Side-chain changes in a minibinder against a Streptomyces DNRLRE domain-containing protein

The target was a DNRLRE domain-containing protein from Streptomyces.

Target sequence: MTTPPPIVRPGQRLSASIMNQAFLIGRLVFSAYRDAEQQISSNTVGQSADALQWDNVSVDLLGGWSAAQPGRYRPTVSGWYKVTGTVSLQSASGGSPLLRGASWRLNGALPPAATTRPWVGGGGTTYLAFAAPDLPLACNGVGDYLELCPFQNSGSAVPTATGSTRPSIAIYYAGPA

Starting binder sequence: SKEEEELNKEFQELLEELTKMGKKQNSLSKKEQKKNAQEAKRMIDKLFKKYGLELEGKLLGVQ

Here is the predicted structure of the unmutated complex.
Amino acid sequence: MTTPPPIVRPGQRLSASIMNQAFLIGRLVFSAYRDAEQQISSNTVGQSADALQWDNVSVDLLGGWSAAQPGRYRPTVSGWYKVTGTVSLQSASGGSPLLRGASWRLNGALPPAATTRPWVGGGGTTYLAFAAPDLPLACNGVGDYLELCPFQNSGSAVPTATGSTRPSIAIYYAGPA
Amino acid sequence: SKEEEELNKEFQELLEELTKMGKKQNSLSKKEQKKNAQEAKRMIDKLFKKYGLELEGKLLGVQ
Repeated sequence: MTTPPPIVRPGQRLSASIMNQAFLIGRLVFSAYRDAEQQISSNTVGQSADALQWDNVSVDLLGGWSAAQPGRYRPTVSGWYKVTGTVSLQSASGGSPLLRGASWRLNGALPPAATTRPWVGGGGTTYLAFAAPDLPLACNGVGDYLELCPFQNSGSAVPTATGSTRPSIAIYYAGPA
Repeated sequence: SKEEEELNKEFQELLEELTKMGKKQNSLSKKEQKKNAQEAKRMIDKLFKKYGLELEGKLLGVQ
């Protein structure tokens, strides 16, 4: 069923949300990084328990991040979000087959096409930094939350990198669903 | 009514302009971002006053 746009009437009480959605299209709404090492457990896909815990937030236009749950981004405007980030891991050997990668999670669930696994060279060489998958994810603007979850399968915990290769996240609002 | 038609036309024009202004924010200095956001707020306030509209909730990004 197609419905016409709602008609606004003089004197009406209007929600801020429609103006917010318009003013936010294309804008960077969340940007953060992690300075401190984080131990990433051994798994074959990114897990919420290993979600990167942001300790430096550069942009939080919507107030969607809290130190109480520093791995969750809970945007307060409904619509599509373009998620981007960098995942990094210190060198570690092990795993058969050798797996290193990252997954986005929405409400703790793994969306389709939300996992990347870069090729990792043999002989114990491990990439230290790689891009998380870029994809659109829809959030309802009330309770939906996003996590960026590295993974590695060495059999032991592996710390994230620090300094210039530290993990980071940037999320843009792409418009209403 | 004719007043409703004018309001809805102006409201759609407002939404289009807000989208343009918002897209600029990524490329503006902090000073210009504040000026741009204040202008967005002024445009919203003007339309709301003209037609007696009441705002429900909080405008975001118009610091």

Binding was never measured, and every structure and effect described here was computed.

The first mutant, E4Q, altered Glu4 in the binder's first helix, which lay against the target's Arg9 and formed a salt bridge with it. The predicted verdict on binding was neutral, and the starting design remained the template, the best design so far. Gln4 only grazed target residues 7 to 10, suggesting that the charge pair had contributed little.

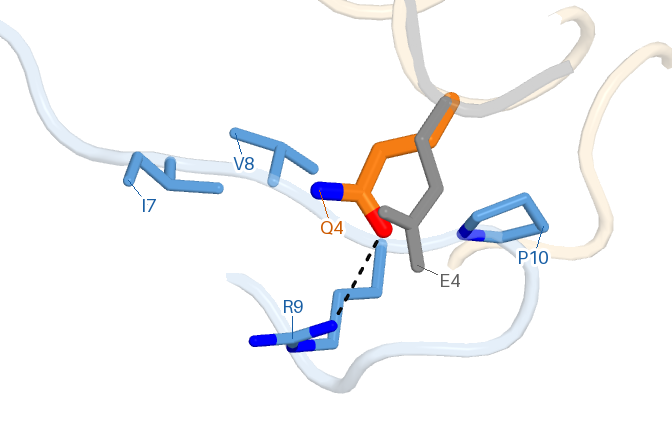
E4Q near the target's Ile7, Val8, Arg9 and Pro10, with the old side chain gray, the new one orange and target residues blue. Only one of the repeated predictions is pictured each time, with dashes for its possible hydrogen bonds; the text follows the consensus of the predictions, so the two can differ.

K58E reversed a charge in the binder's C-terminal loop, where the backbone of Lys58 was hydrogen-bonded to the target's Asn20. When assessed, the mutant was predicted to perform like the template and was set aside. Glu58 made the same bond, which, coming from the main chain, presumably did not depend on charge.

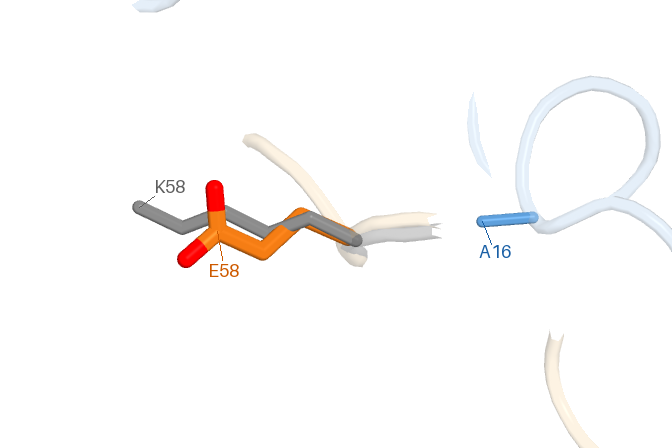
K58E with the target's Ala16.

G61F added an aromatic ring to the same loop, where Gly61 had barely reached the target's Phe23, Arg27 and Leu61. In this binder, the change boosted predicted binding, and the mutant became the template. Phe61 rested on the target's Asn20 and Phe23. The added burial probably outweighed losses in the first helix, where Leu18 left the target's Phe23 and Asn26 lost its hydrogen bonds to the target's Gly26 and Leu28.

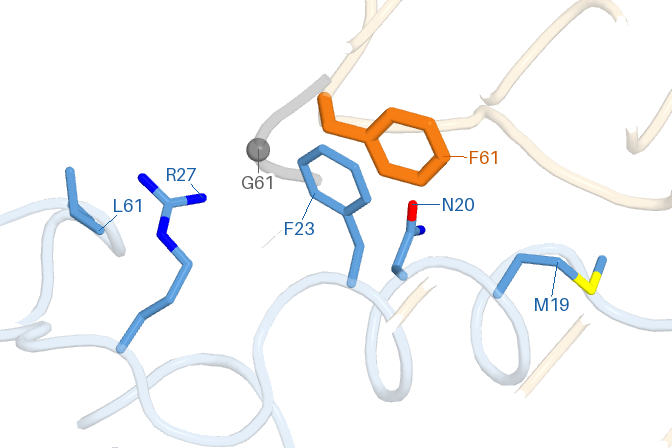
G61F with the target's Met19, Asn20, Phe23, Arg27 and Leu61.

M21L replaced a methionine in the first helix that only brushed the target's Phe23. The computed verdict was neutral, and Met21 stayed. Leucine made equally little contact, so the position appeared too peripheral for this exchange to matter.

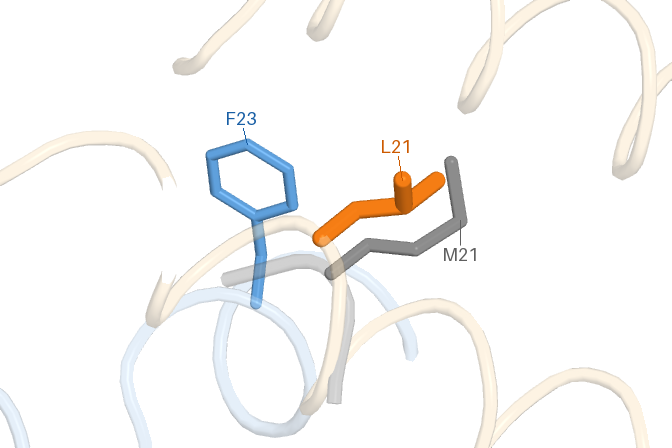
M21L beside the target's Phe23.

L7F enlarged Leu7, which sat in the first helix against the target's Val8, Arg9 and Pro10. This mutant underperformed the template in the prediction and was dropped. Phe7 met the target's Pro6 and Val8 instead. Although backbone hydrogen bonds appeared elsewhere, the binder's Glu3 left the target's Pro10, and its Asn8 lost a hydrogen bond to the target's Val8. The ring was probably too bulky to preserve the fit along this loop.

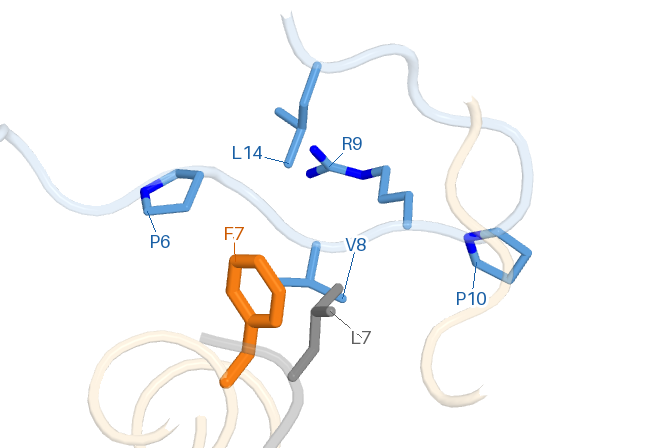
L7F with the target's Pro6, Val8, Arg9, Pro10 and Leu14.

L53F changed Leu53, which preceded the binder's short strand and touched the target's Pro10 and Gln12. Modelled binding was essentially unaltered, and the change was not kept. Phe53 contacted the target's Val8, Gln12 and Leu14, while the binder's Glu3 and Asn8 lost some packing. Gains and losses may have cancelled.

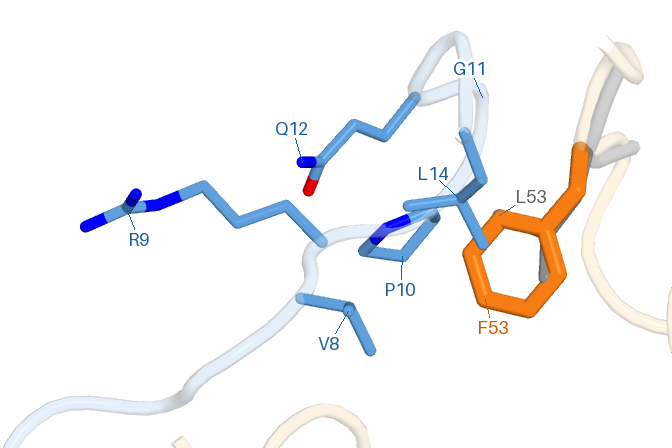
L53F with the target's Val8, Arg9, Pro10, Gly11, Gln12 and Leu14.

L53Y placed tyrosine at the same site, again replacing the leucine against the target's Pro10 and Gln12. The predicted verdict was unfavorable, so Leu53 remained. Tyr53 touched more of the target, from Val8 through Gln12 and also Leu14, so the contacts alone did not explain the result. Since phenylalanine was tolerated, the cost may have come from burying a hydroxyl without a hydrogen-bonding partner.

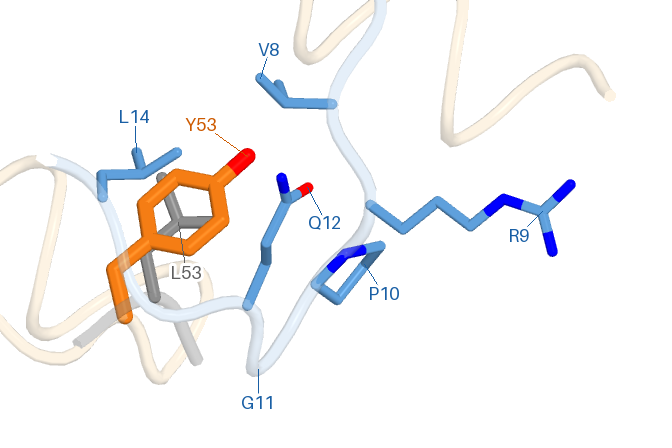
L53Y with the target's Val8, Arg9, Pro10, Gly11, Gln12 and Leu14.

K58E was next made on the template carrying Phe61, in which Lys58 still bonded through its backbone to the target's Asn20. The mutant was expected to bind about as well as the template and was not adopted. The bond again survived, consistent with either charge being acceptable here.

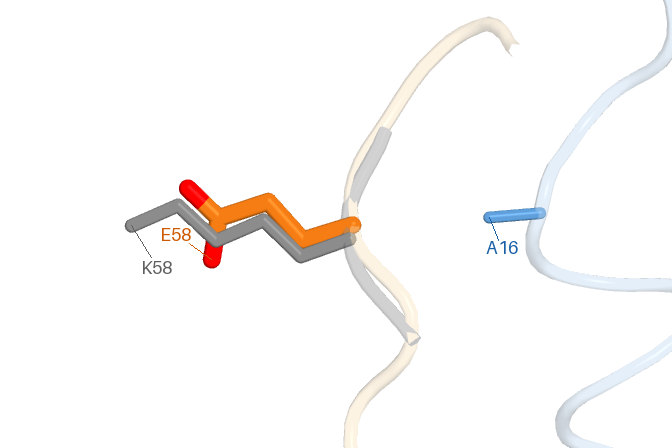
K58E in the Phe61 background, with the target's Ala16.

E54S shortened a strand residue whose backbone paired with the target's Gln12 and Leu14 and whose side chain packed and formed a salt bridge with the target's Arg13. The change left predicted binding much as it was, and Glu54 was retained. Ser54 lost the Arg13 contacts but kept the pairing, implying that the main chain did most of the work.

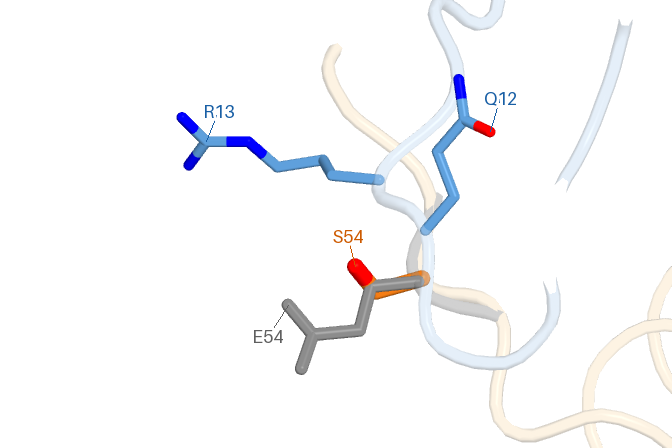
E54S with the target's Gln12 and Arg13.

F48Q put a polar side chain in the second helix, where Phe48 packed against the target's Leu14 and Met19. The computed verdict went against the mutant, which was discarded. Gln48 scarcely reached Leu14 and no longer met Met19, and several other contacts shifted. A flexible amide was probably a poor substitute for a ring covering these two hydrophobic residues.

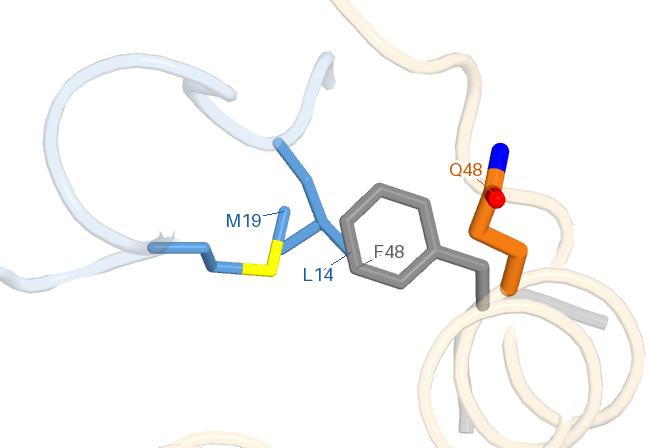
F48Q with the target's Leu14 and Met19.

L59Y altered Leu59 in the C-terminal loop, which in this template rested on the target's Ala16. The mutant matched the template in the prediction and was not carried forward. Tyr59 kept Ala16 and also reached the target's Met19, so the site seemed to have room for a ring without rewarding it.

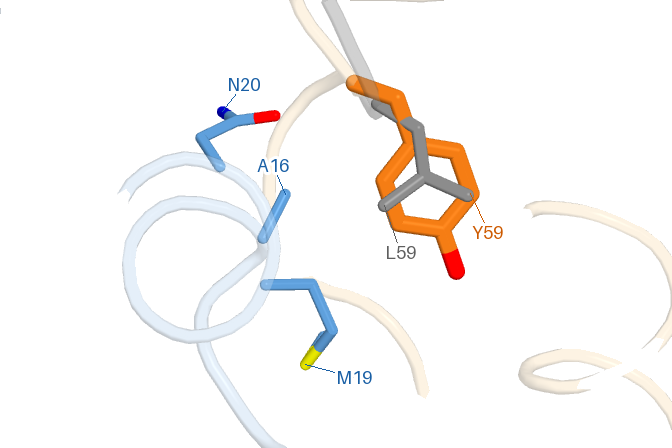
L59Y with the target's Ala16, Met19 and Asn20.

L55I exchanged the strand residue Leu55, also in contact with the target's Ala16, for its isomer. The change had no clear effect on modelled binding, and leucine stayed. Ile55 touched both Ala16 and Met19 of the target, and either aliphatic side chain apparently covered the patch adequately.

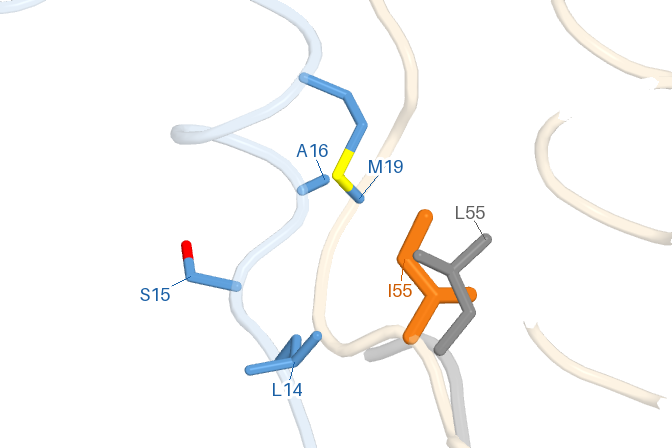
L55I with the target's Leu14, Ser15, Ala16 and Met19.

Q25M+L60I+F61G combined three changes. Gln25, in the first helix, had lain against the target's Phe23 and Arg27. In the loop, Leu60 had packed on the target's Asn20 and bonded to it through the backbone, while Phe61 had covered Asn20 and Phe23. The predicted verdict was favorable, and this mutant became the template.

Met25 kept the glutamine's partners, and Ile60 kept those of the leucine while adding the target's Leu62. The restored Gly61 made little contact, but the binder's Leu18 regained the target's Phe23 and its Asn26 again bonded to the target's Gly26. Methionine may have suited the Phe23 ring better than an amide, and isoleucine may have extended the nonpolar contact, but no mutant separated the three contributions.

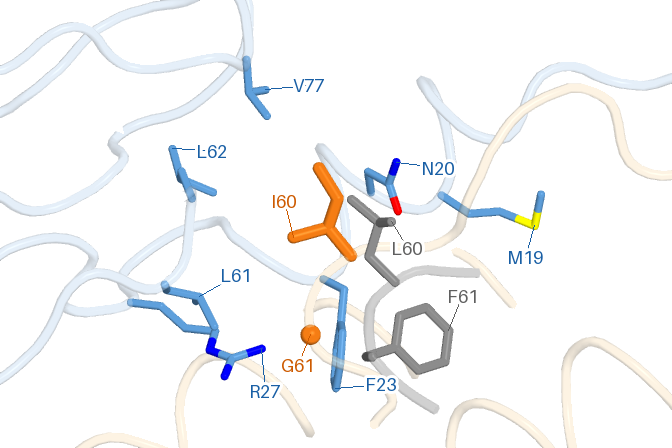
L60I+F61G with the target's Met19, Asn20, Phe23, Arg27, Leu61, Leu62 and Val77.

I60P replaced Ile60, with its backbone hydrogen bond to the target's Asn20 and its packing on Asn20 and Leu62. The mutant was predicted to underperform the template and was rejected. Pro60, which has no backbone NH to donate, lost the bond and hardly touched Asn20. The binder's Gly61 formed backbone bonds to the target's Asn20 and Arg27, but these apparently could not make up for the lost bond and packing.

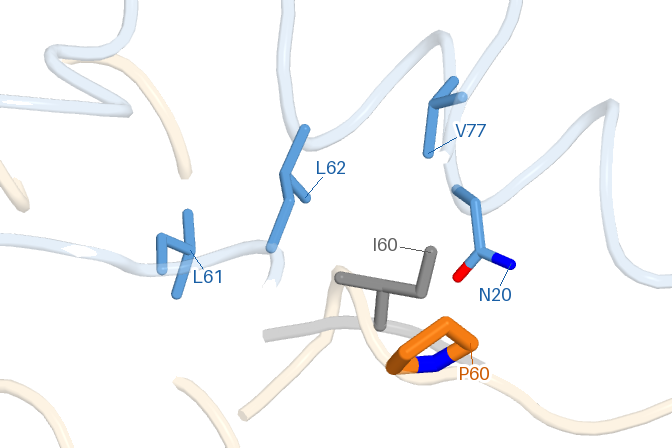
I60P with the target's Asn20, Leu61, Leu62 and Val77.

I60Q substituted glutamine for the same isoleucine against the target's Asn20 and Leu62. The change reduced predicted binding, and Ile60 was kept. Gln60 preserved those contacts and added a hydrogen bond to the target's Thr76, so no missing contact explained the decline. The site probably preferred a nonpolar side chain, because an amide must give up water to lie against leucine.

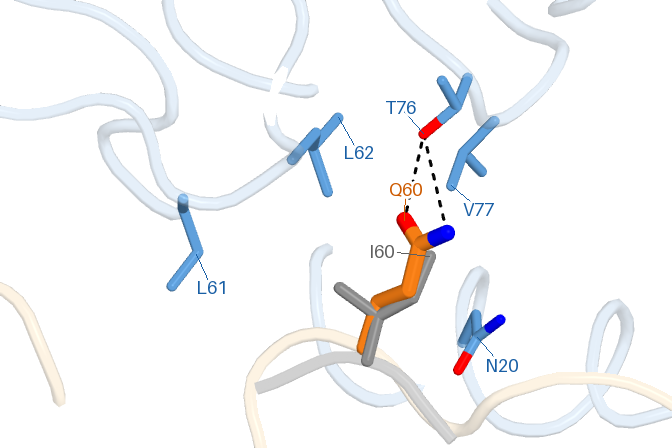
I60Q with the target's Asn20, Leu61, Leu62, Thr76 and Val77.

L55S trimmed the strand leucine that covered the target's Ala16. The computed verdict was unfavorable, and the template stood. Ser55 only skimmed the target's Leu14, Ala16 and Met19. Given the tolerance of isoleucine, the position seemed to need hydrophobic bulk more than one particular shape.

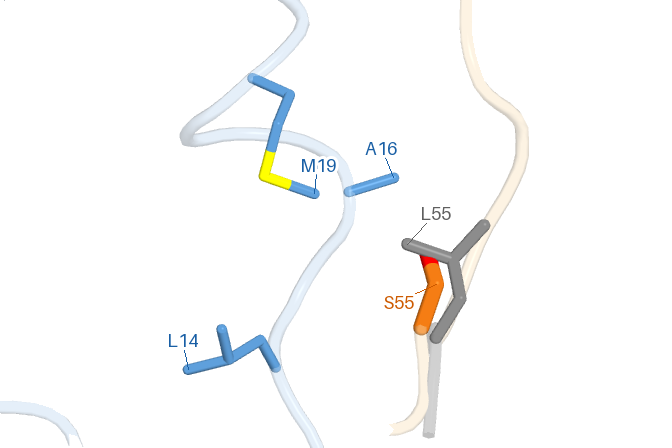
L55S with the target's Leu14, Ala16 and Met19.

T19L changed Thr19 in the first helix, which hydrogen-bonded to the backbone of the target's Ala22 and packed on its Ile25. The mutant performed like the template in the prediction, and threonine was retained. Leu19 lost the bond but still met Ile25, while the binder's Leu15 and Lys23 each lost a contact. Either the bond was worth little or the larger nonpolar side chain compensated.

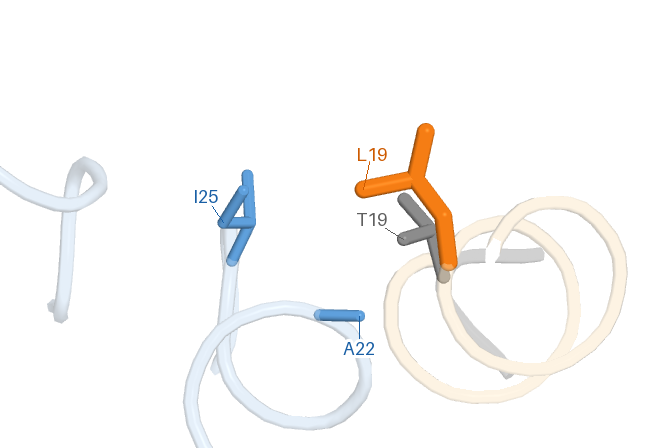
T19L with the target's Ala22 and Ile25.

The best design overall was the one produced by Q25M+L60I+F61G. With glycine back at position 61, it differed from the start only by Q25M+L60I, yet it was predicted to bind far better, and its interface was modelled with confidence.

Final binder sequence: SKEEEELNKEFQELLEELTKMGKKMNSLSKKEQKKNAQEAKRMIDKLFKKYGLELEGKLIGVQ

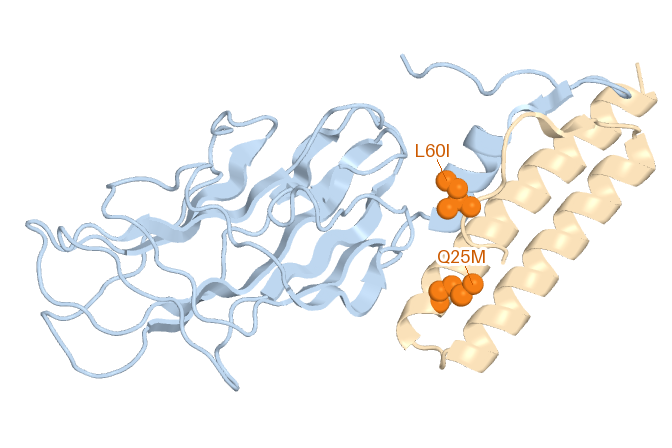
The final complex, with the target pale blue, the binder pale orange and the side chains differing from the start as orange spheres.

The predictions favored a binder that covered the target's hydrophobic Leu14, Ala16, Ile18, Met19 and Phe23 with nonpolar side chains. The binder's Phe48 and an aliphatic residue at position 55 were supported directly by mutants, while Phe11, Leu15, Leu18 and Ile44 lined this surface but went untested. Leucine was preferred to phenylalanine at binder position 7, against the target's Val8 to Pro10. Methionine at binder position 25, beside the target's Phe23, and isoleucine at 60, beside its Asn20 and Leu62, were favored as a pair, and with them the best design needed no ring at 61.

Backbone hydrogen bonds completed the modelled interface, running from binder positions 54 and 56 to the target's Gln12, Leu14 and Ala16, and from 58 and 60 to its Asn20. The salt bridges to the target's Arg9 and Arg13 each appeared dispensable, and binder positions 19, 21, 58 and 59 accepted the alternatives tried. The predictions argued against polar replacements at binder positions 48, 55 and 60, proline at 60, tyrosine at 53 and added bulk at 7.